# Side-chain replacements in a minibinder against ribosomal protein uL10

The target is bacterial uL10, a protein of the large ribosomal subunit. Its site is a largely hydrophobic helical surface, bordered by charged residues and a neighbouring strand and loop.

Target sequence: MNRLQKEQQISYLKNVVDEAPSLVFIDFSGVNVEEVTKIRDEFRAANCEYKVIKNTLLSKVVKDTRAEVVDKLLFGPIAIAFSREEPSVAARIALKQAKDFKNFTIRGGYIEGKLLDEDGVQSLSKLPSKDELRSTLLATMLAVPQGMLRLMLAAPQRMLMVLDAKKRQMEE

Starting binder, 66 residues: SKKERLKEYKKIFLRLHKKIKNEQYKKNAKKFFNALEKVYKKSPLPDVMETYFDVFFGVLEKLASQ

Predicted structure:
């Protein structure tokens, strides 16, 4: 990669870190060309991006930002998956692909300055889309909503419990 | 700050809630807002919760306009 290509990649990665609601970090060691094609197609179909990255470039991009916490995930061959619109879609697709492709493994995730392990990525995948949330709200406006309300808020409450457990483990 | 954002959200809610004519929707909207407020106060993910508020207020605007 020449100097111009590195500068373009850094600019792209800065935009991704600033704009994407979340990032999923993927170890793709051992994934073959046929599998990579299927993986990219599934992300593209969901309006997600899947990008193999150079660890040193992303490390530079996140330095001195709230996203610097992801530096702990930047070792070995790694890709990022993300949606520019929804925080849960890329996590949902990545978890499906981790079941379908043995060598496709989730290393972790990132959302709003917080580092996520694989359990955190599973919780992230359960956040509803805007369309799902709107549909659920409309459906529950006609009924007594107590049980349904609890279900709607379960995903963000689960994220709170996962992040609290992680915080206590980090001794800070 | 979260306190200032909640004050803004409460003002928006009260304005729209007054305009809702259907009594069942009005009651359910109040329950939803109270639950969202409670979760927002504790959430480490304000951007996610603000999306919940944005979608909720979009629905309320439709109910208020009938």

Every structure and binding outcome here comes from computation rather than experiment. Each design modifies the running best, initially the starting binder, and is compared with it.

## Design 1

The replacements under evaluation are Y to M at position 25 and P to L at position 44, and the result is predicted to bind about as tightly as the running best. In helix 2, binder M25 keeps the tyrosine's contact with target L142. In the loop, binder L44 retains target L163 but loses L160. Neither replacement is kept.

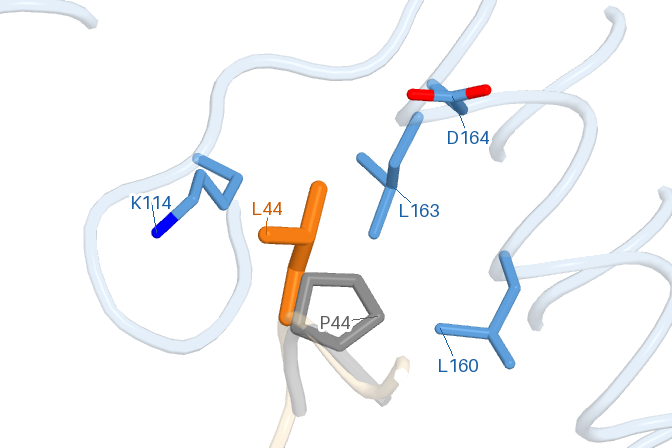
P to L at position 44 near target K114, L160 and L163, with the old side chain gray, the new orange and target residues blue. The close-ups each come from a single predicted structure, whose polar contacts are dashed; a bond that most other predictions lack is treated as absent in the text.

## Design 2

Predicted affinity following Y to R at position 25 turns out essentially unchanged. The tyrosine rests against target L142, whereas arginine only grazes M141 and L142. The ring appears dispensable here, but the starting binder stays.

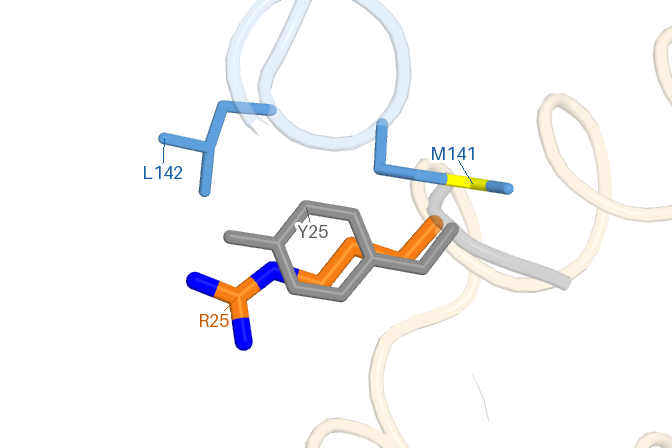
Y to R at position 25, beside target M141 and L142.

## Design 3

Changing N to D at position 28, A to L at position 29 and L to D at position 45 makes for a worse predicted binder, which is set aside. Binder N28 originally hydrogen-bonds to the target M141 backbone, A29 brushes that residue, and L45 lies against target I111, E112 and M159. The variant cannot be placed reliably. Either aspartate could put charge in an unsuitable spot, or the leucine could crowd the interface.

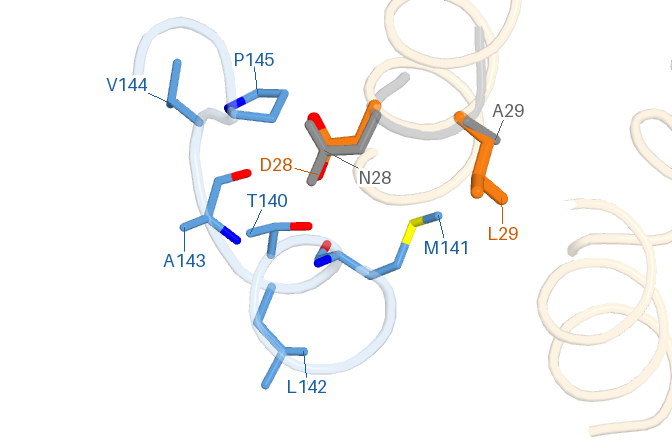
N to D at position 28 and A to L at position 29, overlaid on the earlier pose near target T140, M141 and L142.

## Design 4

Applied to helix 2, F to V at position 32 is predicted to benefit binding. Phenylalanine touches target L137, T140, M141 and L149, while valine keeps only T140 and L149. Elsewhere, binder Y52 gains packing with target M152 and binder L60 with target M141, although binder V59 leaves target L137. The smaller side chain may let the helices settle more comfortably. This becomes the running best.

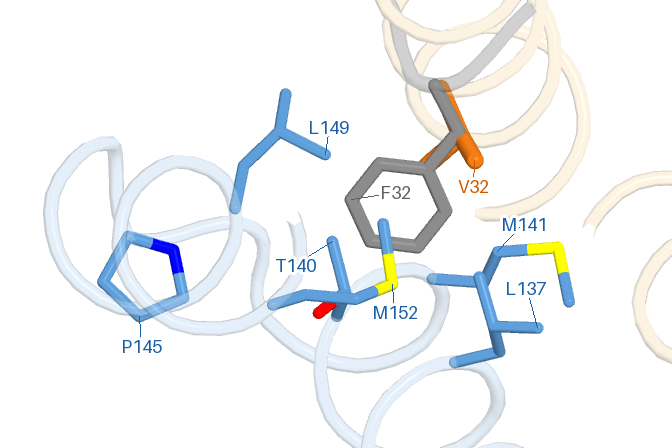
F to V at position 32, among target L137, T140, M141 and L149.

## Design 5

Here L to G at position 45 is evaluated with M to W at position 49, and modelled binding is far looser. In the running best, binder L45 contacts target I111, E112, M159 and L163, and binder M49 meets target P156. No dependable complex emerges, and the pair is dropped. Glycine may remove an anchor, and tryptophan may be too bulky.

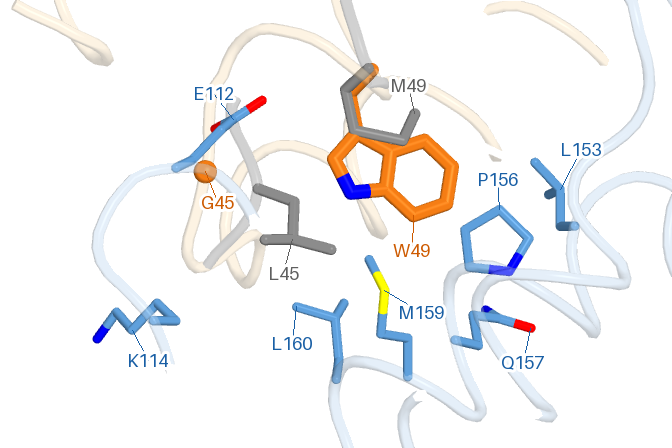
L to G at position 45 and M to W at position 49, near target E112, P156 and M159.

## Design 6

Computed affinity after V to D at position 55 and F to G at position 56 is far lower. The original helix 3 residues together cover target K130, L133, R134, L137 and M141. The variant has no reliable placement and is discarded. Offering this mostly nonpolar patch a charge and a gap probably explains the loss.

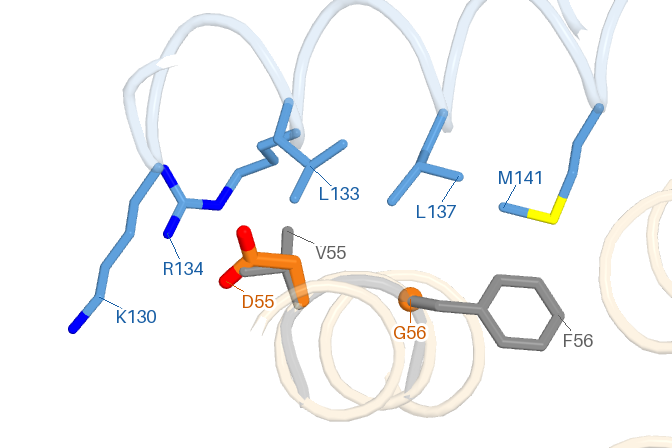
V to D at position 55 and F to G at position 56, overlaid on the earlier pose near target L133, R134 and L137.

## Design 7

Against the target, A to I at position 35 with P to D at position 46 makes for about the same predicted binding. Binder I35 loses alanine's contact with target L149, while D46 gains a backbone hydrogen bond to target E112, which proline only skims. Binder Y52 shifts its hydrogen bond from the target backbone at M152 to P128 and loses some packing. Gains and losses may cancel, and the running best stands.

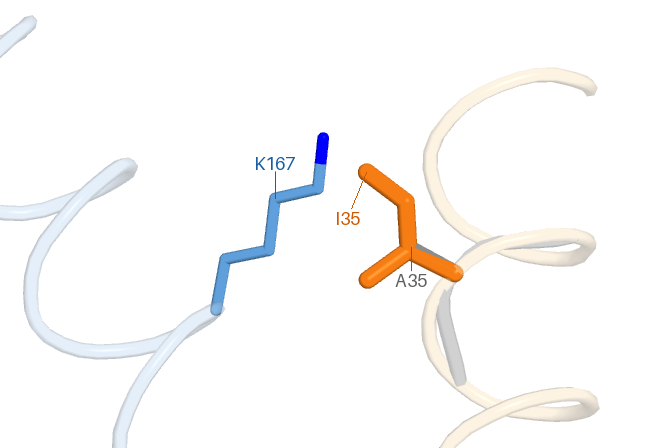
A to I at position 35, with the old binder overlaid on the new pose and target K167 drawn.

## Design 8

Together, P to F at position 44 and P to R at position 46 are predicted to be neutral for binding. Binder F44 keeps target L160 and trades L163 for K114 and M159. Binder R46 adds a backbone hydrogen bond to target E112, while binder L60 loses target M141. The new contacts bring no clear advantage, and neither replacement is retained.

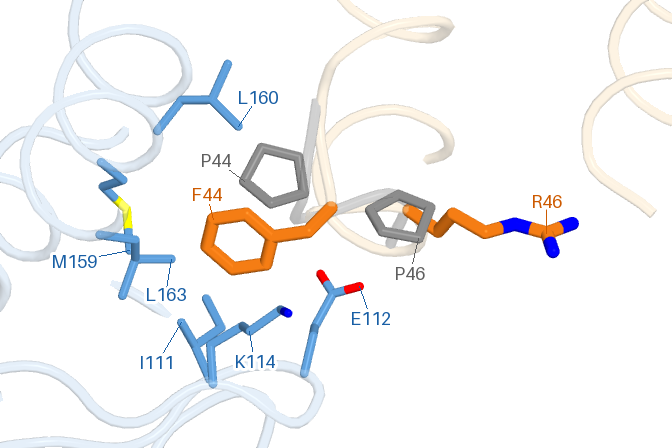
P to F at position 44 and P to R at position 46, near target E112, K114, M159 and L160.

## Design 9

With V to E at position 39 and T to F at position 51, the resulting binder is predicted to be tighter than the running best. Binder E39 preserves valine's packing with target L153 and Q157 and adds a hydrogen bond to Q157. Where threonine reaches only target K130, binder F51 also spans target E86, P87 and L133. A salt bridge appears between binder D47 and target R66. The polar bond or the broader ring could be responsible, and both replacements carry forward.

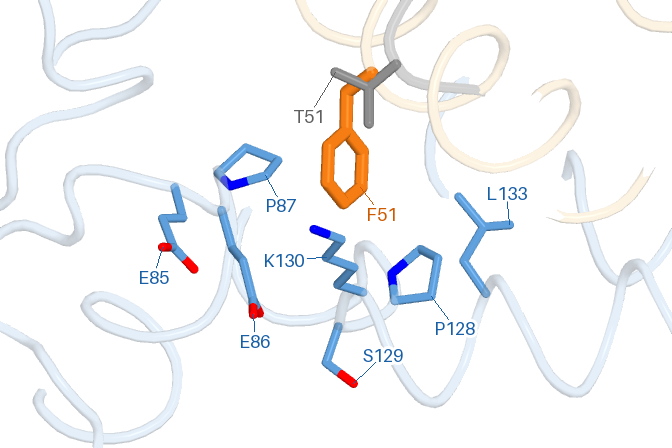
T to F at position 51, beside target E86, P87, K130 and L133.

## Design 10

Modelled affinity following I to L at position 20 and K to E at position 62 turns out higher. Position 20 makes no persistent target contact with either side chain. Binder K62 has none either, but E62 forms a salt bridge with target R134. Charge complementarity is the likelier explanation, though it is not tested alone. Both replacements join the running best.

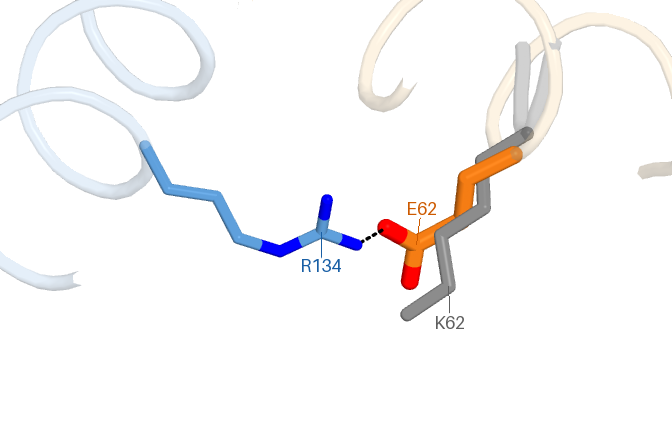
K to E at position 62, with target R134.

## Design 11

Combining A to L at position 29, L to Q at position 45 and L to I at position 60 makes for a far worse predicted binder. Beforehand, binder A29 and L60 touch target M141, and binder L45 sits among target I111, M159 and their neighbours. The variant's pose is uncertain, and it is dropped. As in design 3, extra bulk at position 29 and polarity at position 45 are plausible causes that cannot be separated.

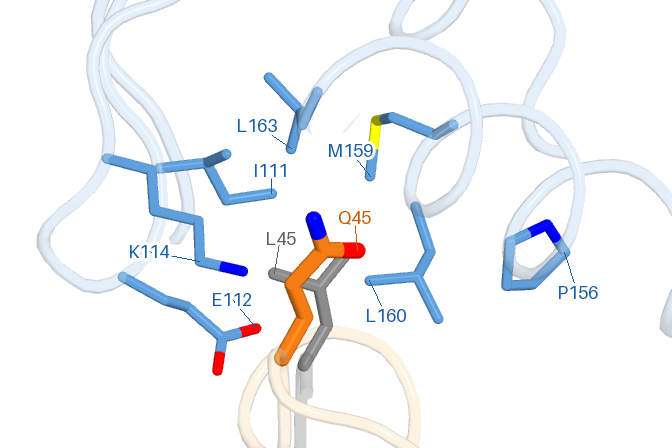
L to Q at position 45, among target I111, E112, M159 and L163.

## Design 12

Applied together, E to K at position 23, P to T at position 46 and D to S at position 47 are predicted to be detrimental to binding. Positions 23 and 46 have little or no target contact before or after. Binder S47 removes a negative charge beside target E112 and hydrogen-bonds to it. However, binder V48 loses its backbone bond to that residue, and binder L45 loses target E112 and K114. These losses may outweigh the relieved repulsion, and nothing carries forward.

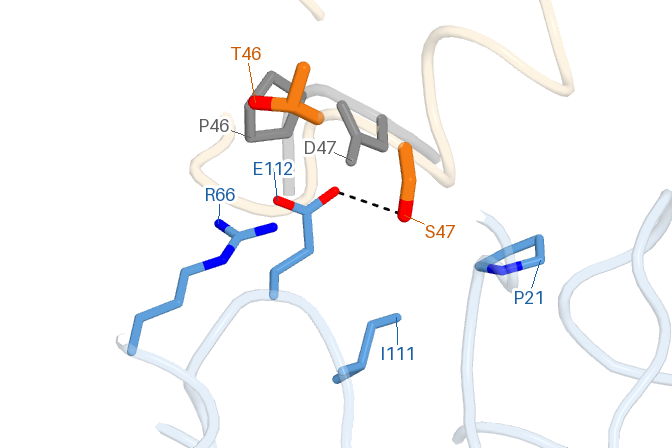
D to S at position 47 and P to T at position 46, near target R66, I111 and E112.

## Design 13

The replacement evaluated is N to L at position 28, and predicted binding is far looser. Leucine still touches target M141 but cannot form asparagine's hydrogen bond to its backbone. Binder V32 and L60 also lose target T140 and M141, respectively. This single change suggests that the amide holds helix 2 in register, and binder N28 stays.

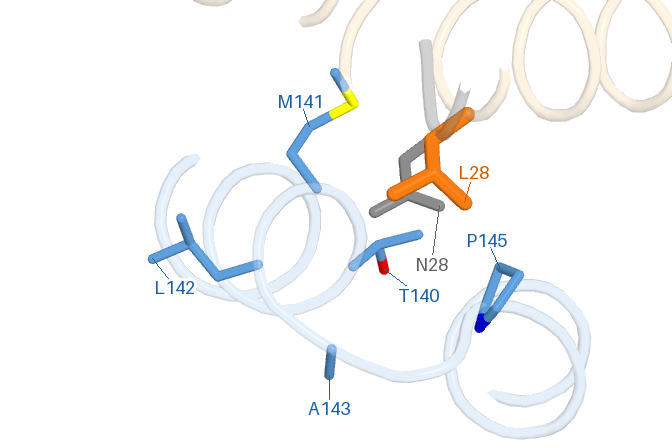
N to L at position 28, beside target T140, M141 and L142.

## Design 14

Expected affinity after E to D at position 39 is about unchanged. The shorter aspartate loses the packing and hydrogen bond with target Q157 and scarcely reaches L153. That bond therefore seems to matter little, which hints that binder F51 drives the gain in design 9. Binder E39 remains.

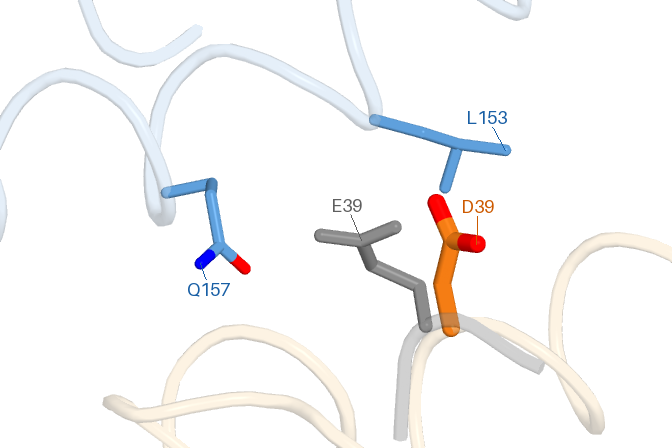
E to D at position 39, near target L153 and Q157.

## Design 15

Changing L to F at position 45, P to R at position 46 and D to G at position 47 makes for a better predicted binder. Binder F45 keeps target I111, E112, K114 and M159, exchanging L163 for P156 and L160. Binder R46 gains a backbone hydrogen bond to target E112, and G47 keeps its own while shedding the like charge. Aromatic packing and reduced repulsion may both help. All three replacements are kept.

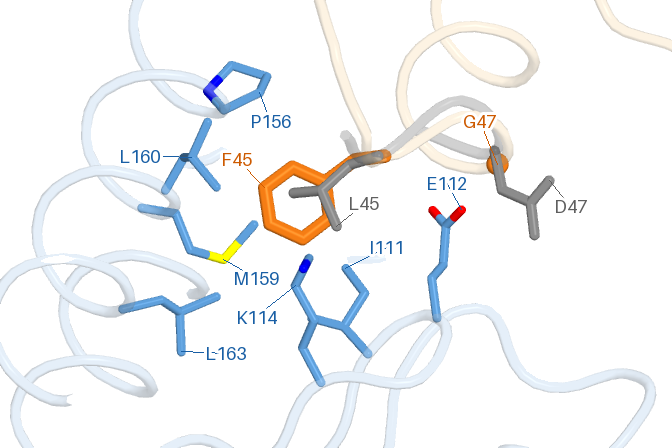
L to F at position 45 and D to G at position 47, among target I111, E112, P156 and M159.

## Design 16

In this binder, L to Y at position 36 with Y to L at position 52 is predicted to weaken binding. Binder Y36 gains packing with target M152 and L153, where leucine hardly reaches. Binder L52, however, keeps only target L133, losing P128, M152, L153, P156 and the hydrogen bond to the M152 backbone. The new tyrosine apparently cannot make up for the old one, and the pair is dropped.

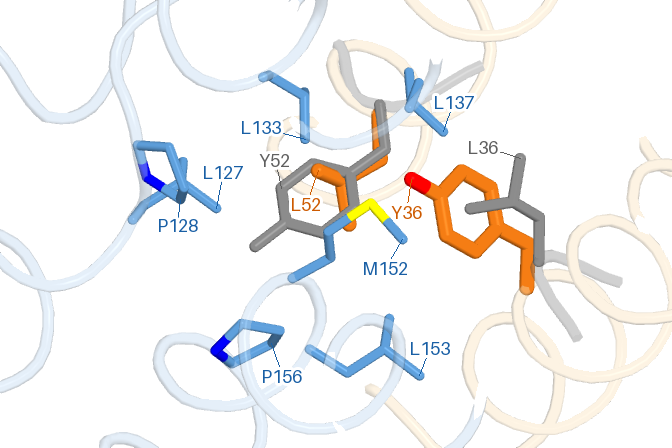
Y to L at position 52 and L to Y at position 36, near target P128, L133, M152 and L153.

## Design 17

With F to P at position 45, the resulting binder is modelled as looser than the running best. Phenylalanine's broad contact shrinks to target I111 and L163, and binder V48 loses its backbone bond to target E112. Proline probably fills the space poorly and constrains the loop, despite contacts gained elsewhere. Binder F45 stays.

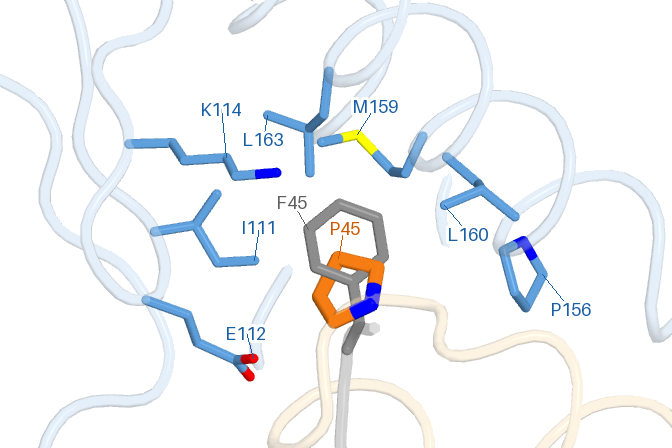
F to P at position 45, among target I111, E112, M159 and L163.

## What the predictions favor

Design 15 is the overall best, with far better predicted binding than the start. It carries L20, V32, E39, F45, R46, G47, F51 and E62.

Final sequence: SKKERLKEYKKIFLRLHKKLKNEQYKKNAKKVFNALEKEYKKSPFRGVMEFYFDVFFGVLEELASQ

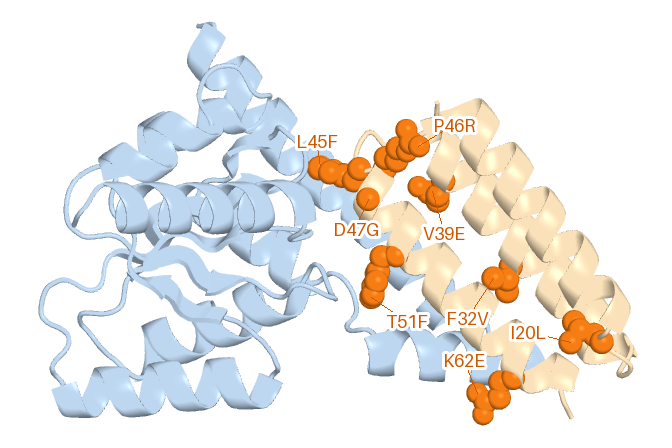
The final complex, with the target pale blue, the binder pale orange and side chains that differ from the start as orange spheres.

In binder helix 2, the predictions favor asparagine at position 28, bonding to the target backbone around M141, and a compact hydrophobic residue at position 32. In the loop, they favor a large hydrophobic residue at position 45, between target I111 and M159. Single replacements support all three preferences.

Evidence from combined replacements is less direct. It favors backbone hydrogen bonds from binder positions 46 to 48 to target E112, an aromatic ring at 51, and tyrosine at 52 for both packing and hydrogen bonding. It also favors nonpolar residues at 55 and 56 over target L133 and L137, and an acid at 62 facing target R134. Binder positions 25, 39 and 44 appear tolerant.

The changes to avoid, by these predictions, are removing the amide at binder position 28, putting proline at 45, and probably also making 45 tiny or polar or stripping the packing side chains from 52, 55 and 56.